Q: What are the target and the starting design?

A: The target is a eukaryotic glutaredoxin domain-containing protein: MSTFFRRLFYTTTPAMSEAAKQKAQKLIDENAVMVFSKSYCPYCTATKTKLKGMGAKYNVLELDQIDDGSAIQDALEKITGQRSVPNIFIGQKHIGGNSDFQALDNSESLIKAAGAL

The starting antibody Fv is: VH: EVQLQESGPGLVKPGGSLSLSCAASGFNFNIRAMSWVRQTPERGLEWVAYIHHGGYTSYAPSTVKGRFTVSRDNAKNTLYLQMNSLTSEDTAVYYCAAGPPGNSAILAYWGQGTLVTVSS VL: DIQMTQSPASLSASVGDRVTITCRASENVFSALAWYQQKPGKSPKLLVYNADSLEEGVPSRFSGSGSGTDFSLTISSLQPEDFATYYCQHTFKSPATFGSGTKLEIK

Predicted complex (target, then binder):
């Protein structure tokens, strides 16, 4: 499965890479809380569950459900050093993954300061 | 080559204070969350403190919170742990540790450990 | 906090034996589980992450399995250098708590 499907994915062109970077940055800039996610990922579900339980306003992009998802994931790695999902931003600051978000004692204060509570 | 090196061992009386440091090299410290983990024969491995690459912190049970302060200096690639009001229950080997970006709880890198002894 | 219950606390086995140690989480951690090996006088070494992913450089005789609350580490053919204490850890949320360890003694 994995090796065969990776060989079917064509490489990202320079134009696709720049478009994906601009799209990722725009989502980060425009949303107080932004989660780059994959719909089947339990860590992504845990992040969304915590945000929902807090009553936070947040936006999600499901990378597995869009054609440019892999290009966006590549761009996020270039921006942050993180390829894994969830890739979480609060107030345009890179938080990291689910374990980083769950580790923050001050997550409610950060979300409130970003205007999403 | 990844290296994490804790400061040397310490002996302190109950109620005293001790500061630990951990020098990091061989990876991009600025994008990595860092942790302190301690170990005793009786309690095993215990996560103590976490510090996000942006400086946000978290502490294990309230018994260490308020007494321990984790900090970092990204310019020096150094992690710190300030320990105050120490008791005999704080006697342990202390490790600095790190995981990959986005999976900081998976501790792929460990220091050699440093012994802290709290004894009269 | 999520408690990690590890068993057995110790076991003795012979070189060549198949050994399985288990770890149970007090609530669902999905696949967010790591295994560490620690030899006397050394720091812990990551063996397995995300329940069944083998860390680079770890011998293929080690394998992890499980999901949800029940997890296992198996050594398919025990070697003399596998004498150590093994710890599980959930990596799901804070605090990322550890099991109490399993001391593996070679007969």
């Amino acid at each position: 499965m994995s090796t065969f499907f990776r060989r079917l994915f064509y490489t990202t062109t320079p134009a696709m890479s720049e478009a994906a970077k601009q799209k990722a940055q725009k989502l980060i800039d425009e949303n107080a809380v932004m989660v780059f996610s994959k719909s089947y990922c339990p860590y992504c579900t845990a992040t969304k569950t915590k945000l929902k339980g807090m009553g936070a306003k947040y936006n999600v992009l499901e990378l597995d459900q869009i054609d440019d998802g892999s290009a966006i994931q590549d761009a996020l790695e270039k921006i942050t050093g993180q390829r894994s999902v969830p890739n979480i931003f609060i107030g345009q600051k890179h938080i990291g993954g689910n374990s980083d978000f769950q580790a923050l004692d001050n997550s409610e204060s950060l979300i409130k300061a970003a205007g999403a509570l | 080559e990844v290296q994490l090196q804790e400061s040397g061992p310490g002996l302190v009386k109950p109620g005293g204070s001790l500061s630990l440091s951990c020098a990091a090299s061989g990876f991009n410290f600025n994008i990595r969350a860092m942790s302190w983990v301690r170990q005793t024969p009786e309690r095993g491995l215990e996560w103590v403190a976490y510090i996000h690459h942006g400086g946000y912190t978290s502490y294990a049970p309230s018994t260490v919170k308020g007494r321990f302060t984790v900090s970092r200096d990204n310019a020096k690639n150094t992690l710190y742990l300030q320990m105050n009001s120490l008791t005999s229950e704080d006697t342990a080997v202390y490790y600095c540790a790190a995981g990959p970006p986005g999976n900081s709880a998976i501790l792929a890198y460990w220091g050699q450990g440093t012994l802290v002894t709290v004894s009269s | 906090d999520i408690q990690m219950t590890q068993s057995p606390a110790s076991l003795s086995a012979s070189v060549g034996d198949r050994v399985t140690i288990t770890c149970r989480a007090s609530e669902n951690v999905f696949s967010a589980l790591a295994w560490y090996q620690q030899k006397p006088g050394k720091s812990p070494k990551l063996l397995v992450y995300n329940a069944d992913s083998l860390e680079e450089g770890v011998p293929s005789r080690f394998s992890g399995s499980g999901s949800g609350t029940d997890f296992s580490l198996t050594i398919s053919s025990l070697q003399p250098e596998d004498f150590a204490t093994y710890y599980c850890q959930h990596t799901f949320k804070s605090p990322a708590t550890f099991g109490s360890g399993t001391k593996l003694e070679i007969k």

Every structure and binding effect here is computed, not measured. Antibody residues are prefixed H: or L: and numbered sequentially along each chain; unprefixed residues are the target's.

Q: How does it sit?

A: CDR-H2 lies along the target's H94–I95 strand and reaches D100, A103 and L110. CDR-H3 meets G81, Q82, S99 and D100. The light chain covers P42, Y43 and A46, and extends to N98, Q102 and A103.

Q: H:A33 grazes D100, H:Y56 packs against L104 and L110, and H:G102 skims Q82, S84 and G96–D100. Would dropping H:A33Y/H:Y56L/H:G102L mean missing a better binder?

A: No, predicted binding declines sharply, and no reliable pose emerges. Two small residues grow close to the target, so crowding is plausible.

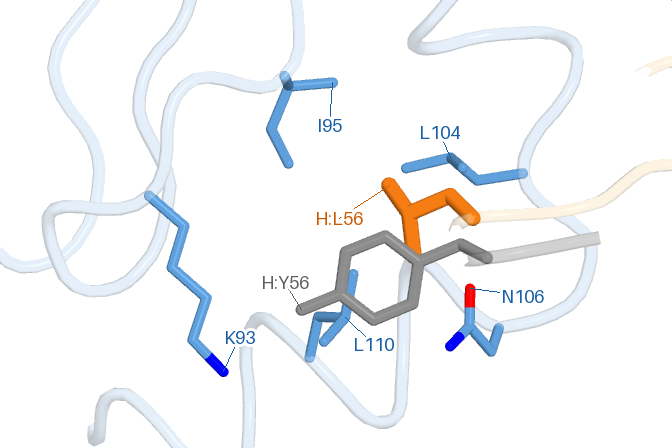
H:Y56L, laid onto the earlier pose near L104 and L110, with the old side chain gray, the new orange and target residues blue. In every panel, a dashed line is a polar contact in that particular model; the text follows the consensus of the predictions, so the two can differ.

Q: H:S104 hydrogen-bonds to S99 and D100, L:S31 brushes Y43, and L:S94 rests on A103. What's the verdict on H:S104I/L:S31R/L:S94Q?

A: Unfavorable: much weaker predicted binding, with no dependable pose. Isoleucine may fit poorly against the polar S99 and D100, though all three serines grow.

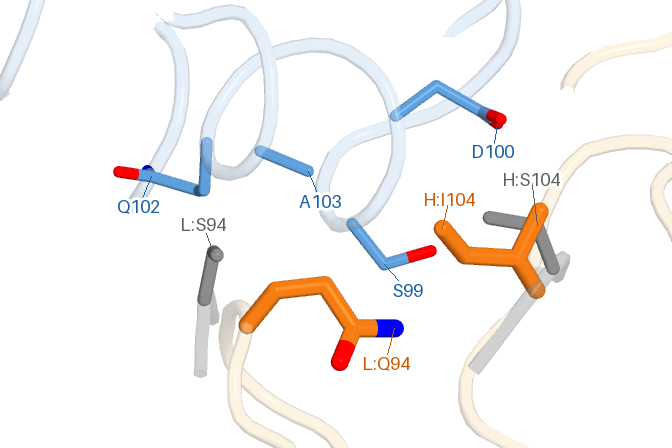
H:S104I and L:S94Q beside S99, D100, Q102 and A103.

Q: Does H:S104G/L:S31D, replacing two of those same serines, hurt binding?

A: No, predicted binding is essentially unchanged. H:G104 bonds to S99 and D100 through its backbone, suggesting the hydroxyl is dispensable. L:D31 hydrogen-bonds to Y43 and packs against it, without net benefit.

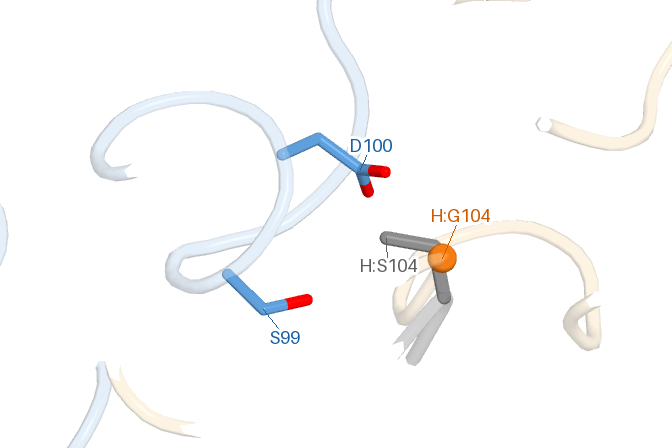
H:S104G beside S99 and D100.

Q: H:S58 bonds to A103's backbone, while H:G102 and H:S104 lie by S99 and D100. How would H:S58G/H:G102P/H:S104Y change engagement?

A: It greatly weakens modelled engagement, leaving the pose uncertain. Proline restricts the backbone and tyrosine adds bulk; either could disrupt CDR-H3's close approach.

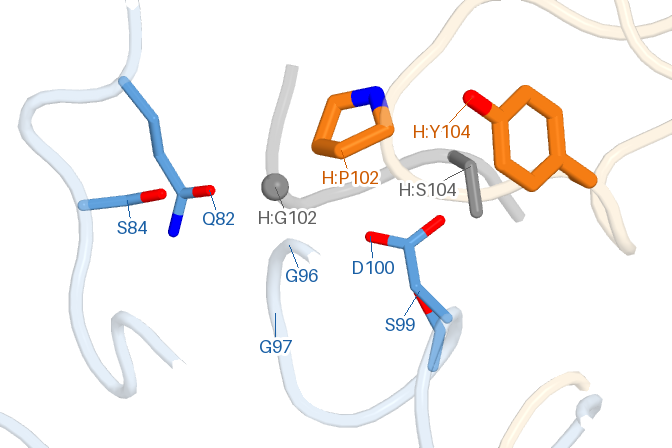
H:G102P and H:S104Y near Q82, G97, S99 and D100.

Q: H:S104 bonds to S99 and D100, and L:K93 leans on Q102. Report the expected outcome of H:S104G/L:K93N.

A: Likely improved, so this becomes the working design. H:G104 again bonds through its backbone, L:N93 still touches Q102, and H:G102 gains a backbone bond with G97. Glycine may let the loop settle closer. Since the earlier glycine variant only tied, the accompanying mutation seems to matter.

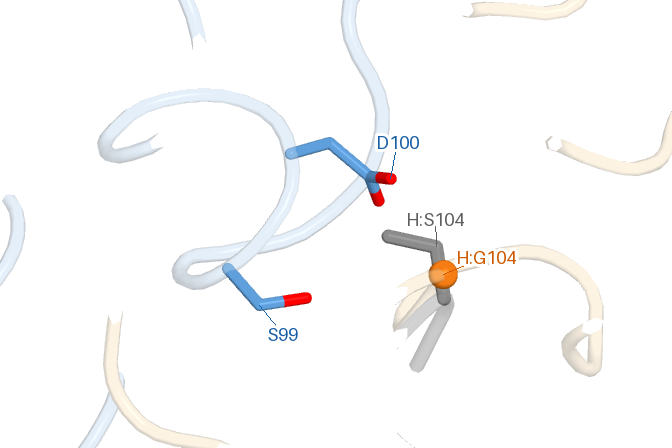
H:S104G next to S99 and D100.

Q: H:H52 bonds to the H94–I95 backbone, H:H53 to H94, and H:G102 to G97. Does H:H52Q/H:H53T/H:G102Y help or harm?

A: It harms predicted binding, and the antibody adopts a different pose. H:Q52 grazes D29 and E30, H:T53 has no lasting contact, and H:Y102 lies on N31 and A32. Losing the strand bonds may release the original site.

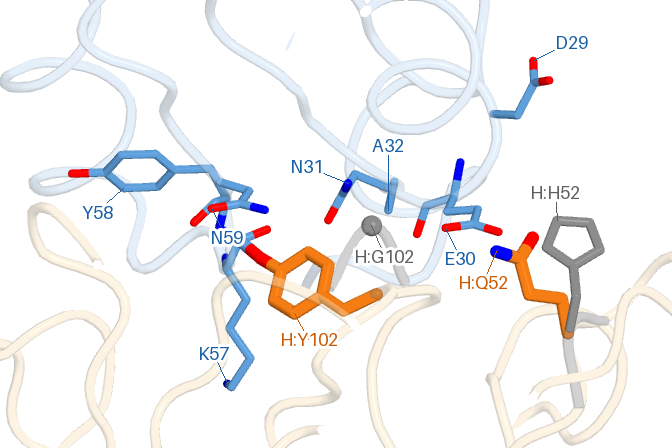
H:G102Y and H:H52Q near D29–A32, with the old binder laid onto the new pose.

Q: H:A33 just reaches D100, and H:H53 bonds and packs with H94. If I skip H:A33S/H:H53Y, do I miss a better binder?

A: No, expected binding falls steeply, with no trustworthy pose. The earlier contacts don't reveal which mutation is responsible.

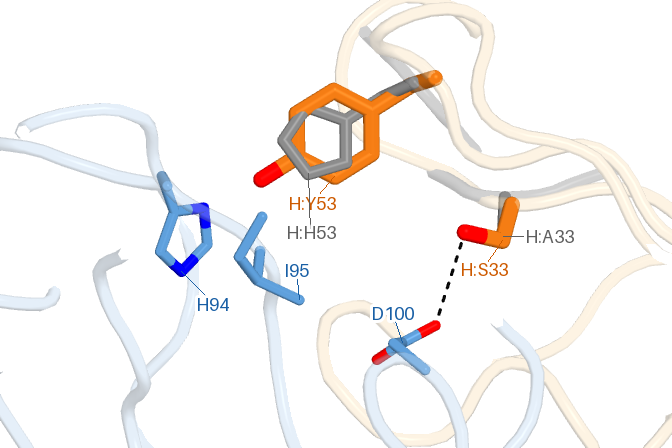
H:H53Y and H:A33S near H94, I95 and D100.

Q: H:G104's backbone holds S99 and D100, and L:N93 touches Q102. What's the verdict on H:G104M/L:N93K?

A: Strongly unfavorable in the prediction, and no clear pose forms. Because the lysine is restored, only methionine separates this variant from the starting design, which has a pose. Position H:104 apparently lacks room for a long side chain.

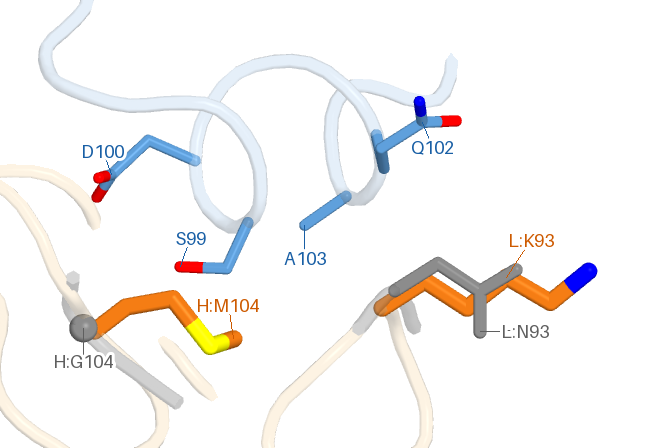
H:G104M and L:N93K beside S99, D100 and Q102.

Q: H:A108 has no regular target contact. L:S31 and L:A32 bond to Y43 through their backbones, and the alanine also packs on it. Does H:A108Q/L:S31D/L:A32G hurt?

A: No, it helps predicted binding greatly and becomes the working design. L:D31's side chain bonds to Y43, L:G32 keeps the backbone bond, and H:Q108 stays clear of the target. L:F92 now also reaches P42, and L:S94 reaches Q102. Removing alanine's methyl may let Y43 nestle closer, but no mutation is isolated.

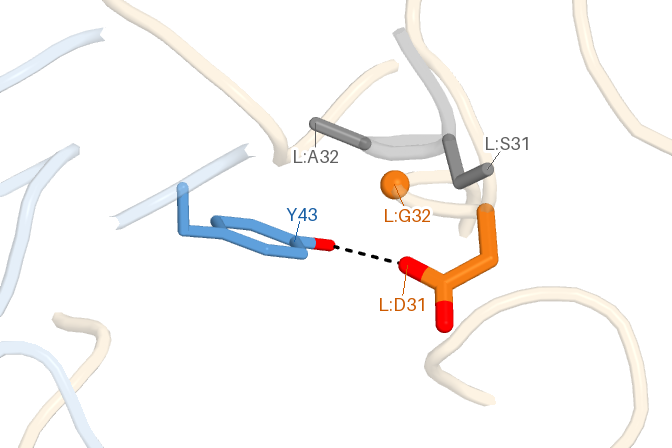
L:A32G and L:S31D around Y43.

Q: H:Y50 bonds to D100 and rests on A103, L:D31 bonds to Y43, and L:F92 covers P42, Y43 and A46 while its backbone bonds to N98. How would H:Y50H/L:D31E/L:F92V change engagement?

A: Modelled engagement weakens markedly. H:H50 loses hold of the target, L:E31 bonds to Y43 only by its backbone, and L:V92 merely grazes N98, S99 and Q102. CDR-H2 also loses bonds to H94 and A103. Histidine and valine are probably too short to replace the original rings.

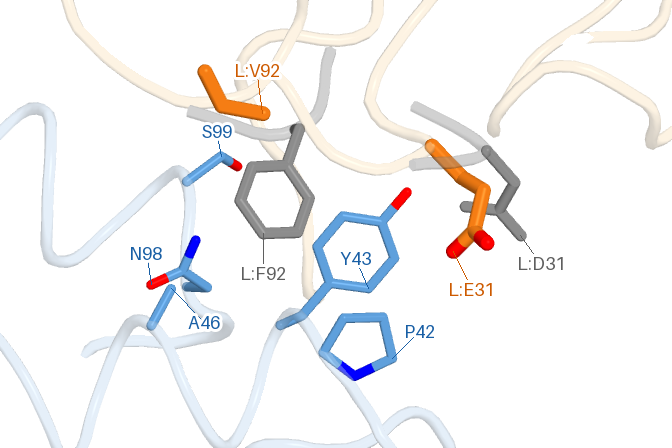
L:F92V and L:D31E near P42, Y43, A46 and N98.

Q: H:G102 bonds with G97, L:D31 with Y43, and L:S94 touches Q102 and A103. What is expected of H:G102R/L:D31I/L:S94L?

A: Likely much impaired, with no settled pose. Arginine may crowd the close backbone pairing at G97, and isoleucine cannot supply aspartate's hydrogen bond.

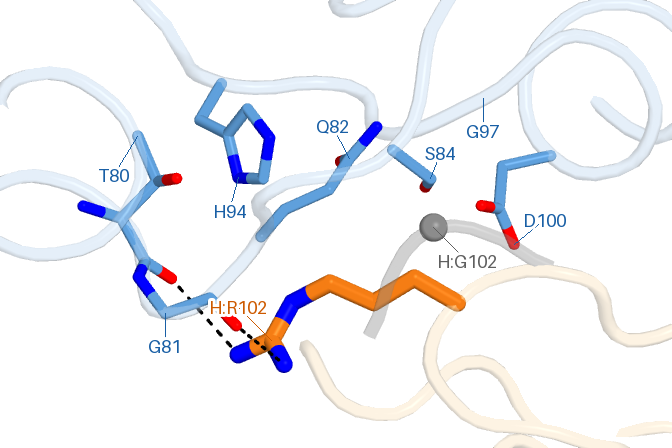
H:G102R near Q82, S84, G97 and D100.

Q: H:Y50 and H:G104 both bond to D100, and L:F92 spans P42, Y43 and A46. Plainly, does H:Y50K/H:G104A/L:F92Y help or harm?

A: It harms predicted binding badly. H:A104 keeps the backbone bonds and packs on D100, but H:K50 finds no stable partner, despite D100's opposite charge. L:Y92 retains only Y43; its hydroxyl may suit this largely nonpolar patch poorly.

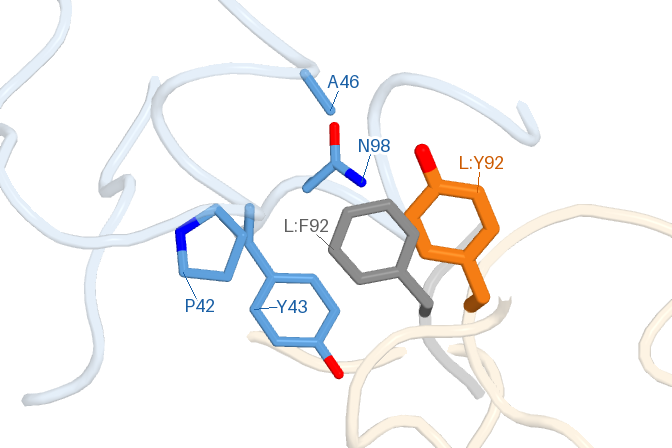
L:F92Y beside P42, Y43, A46 and N98.

Q: H:Y50 holds D100 and A103, H:Y56 now lies against K93 and L110, and H:N103 bonds to S99. Would leaving out H:Y50V/H:Y56H/H:N103Y cost me a better binder?

A: No, computed binding drops heavily and the pose is unresolved. Valine cannot reproduce tyrosine's bond to D100, one of several possible causes.

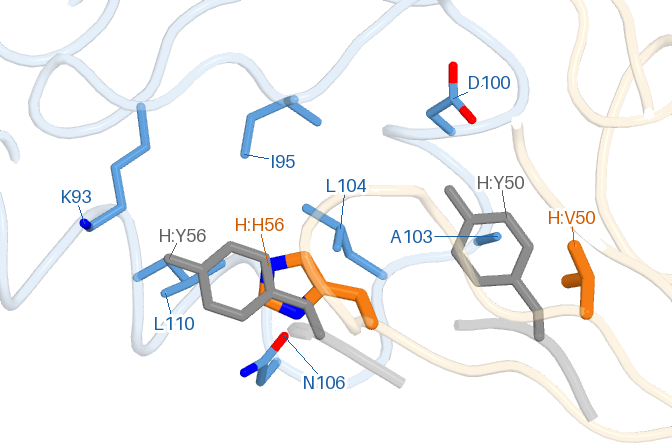
H:Y56H and H:Y50V near K93, D100, A103 and L110.

Q: H:P100 makes no consistent contact, H:G104 bonds to S99 and D100, and L:D31 to Y43. What's the verdict on H:P100A/H:G104S/L:D31N?

A: Unfavorable: weaker predicted binding. H:S104 and L:N31 still bond to those partners, but H:P101 leaves G81 and Q82, and H:G102 loses G97. Replacing proline or glycine may reshape the loop.

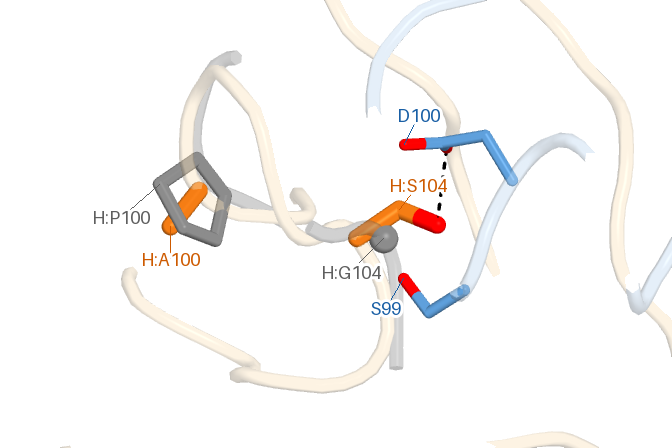
H:G104S and H:P100A near S99 and D100.

Q: H:N30 has no sustained contact, H:H53 bonds and packs with H94, and H:Y59 brushes D105. Does H:N30G/H:H53W/H:Y59D hurt?

A: No, predicted binding improves, making this the working design. H:W53 keeps the bond to H94's backbone and spreads across H94, I95, G96 and D100. H:T57 gains a bond to D105 and H:H52 reaches L104, while H:S58 trades its A103 bond for packing. H:G30 makes no contact. The broader ring and new contacts plausibly outweigh any repulsion between H:D59 and D105.

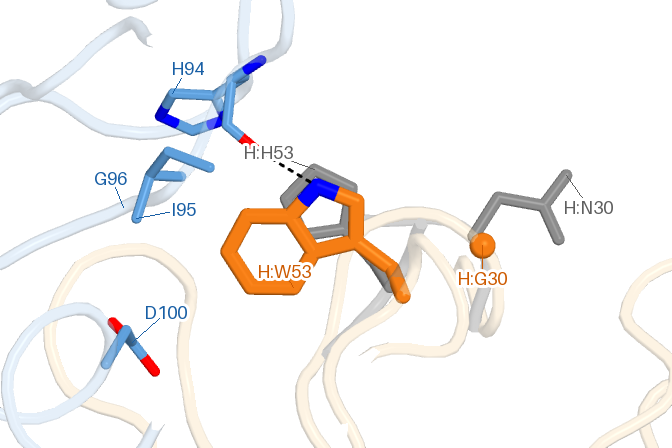
H:H53W and H:N30G, with target residues H94, I95, G96 and D100.

Q: Which design is best overall?

A: That last variant, which has a confidently modelled interface and is predicted to bind far better than the start: VH: EVQLQESGPGLVKPGGSLSLSCAASGFNFGIRAMSWVRQTPERGLEWVAYIHWGGYTSDAPSTVKGRFTVSRDNAKNTLYLQMNSLTSEDTAVYYCAAGPPGNGAILQYWGQGTLVTVSS VL: DIQMTQSPASLSASVGDRVTITCRASENVFDGLAWYQQKPGKSPKLLVYNADSLEEGVPSRFSGSGSGTDFSLTISSLQPEDFATYYCQHTFNSPATFGSGTKLEIK

It carries H:N30G/H:H53W/H:Y59D/H:S104G/H:A108Q and L:S31D/L:A32G/L:K93N.

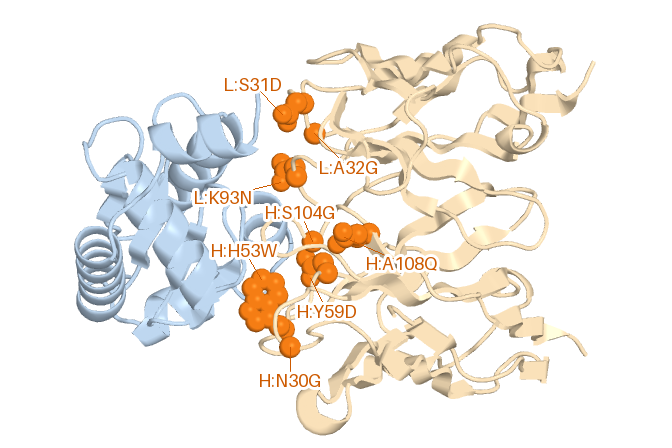
The final complex, target pale blue and binder pale orange, with side chains that differ from the start as orange spheres.

Q: What does this target want from a binder?

A: The predictions favor rings on its broader surfaces: H:Y50 at D100 and A103, H:H52 and H:W53 bonding and packing along the H94–I95 strand, H:Y56 on L110, and L:F92 over P42, Y43 and A46.

Along G97–D100 they favor close backbone contact, with glycine at H:102 and H:104 and polar H:N103 bonding to S99. Y43 suits the short hydrogen-bond acceptor L:D31 beside L:G32, while Q102 and A103 suit compact L:N93 and L:S94.

They disfavor bulk at H:102 or H:104, and replacing H:Y50 or L:F92. Most of these preferences are inferred from combined mutations; the case against bulk at H:104 is the most direct.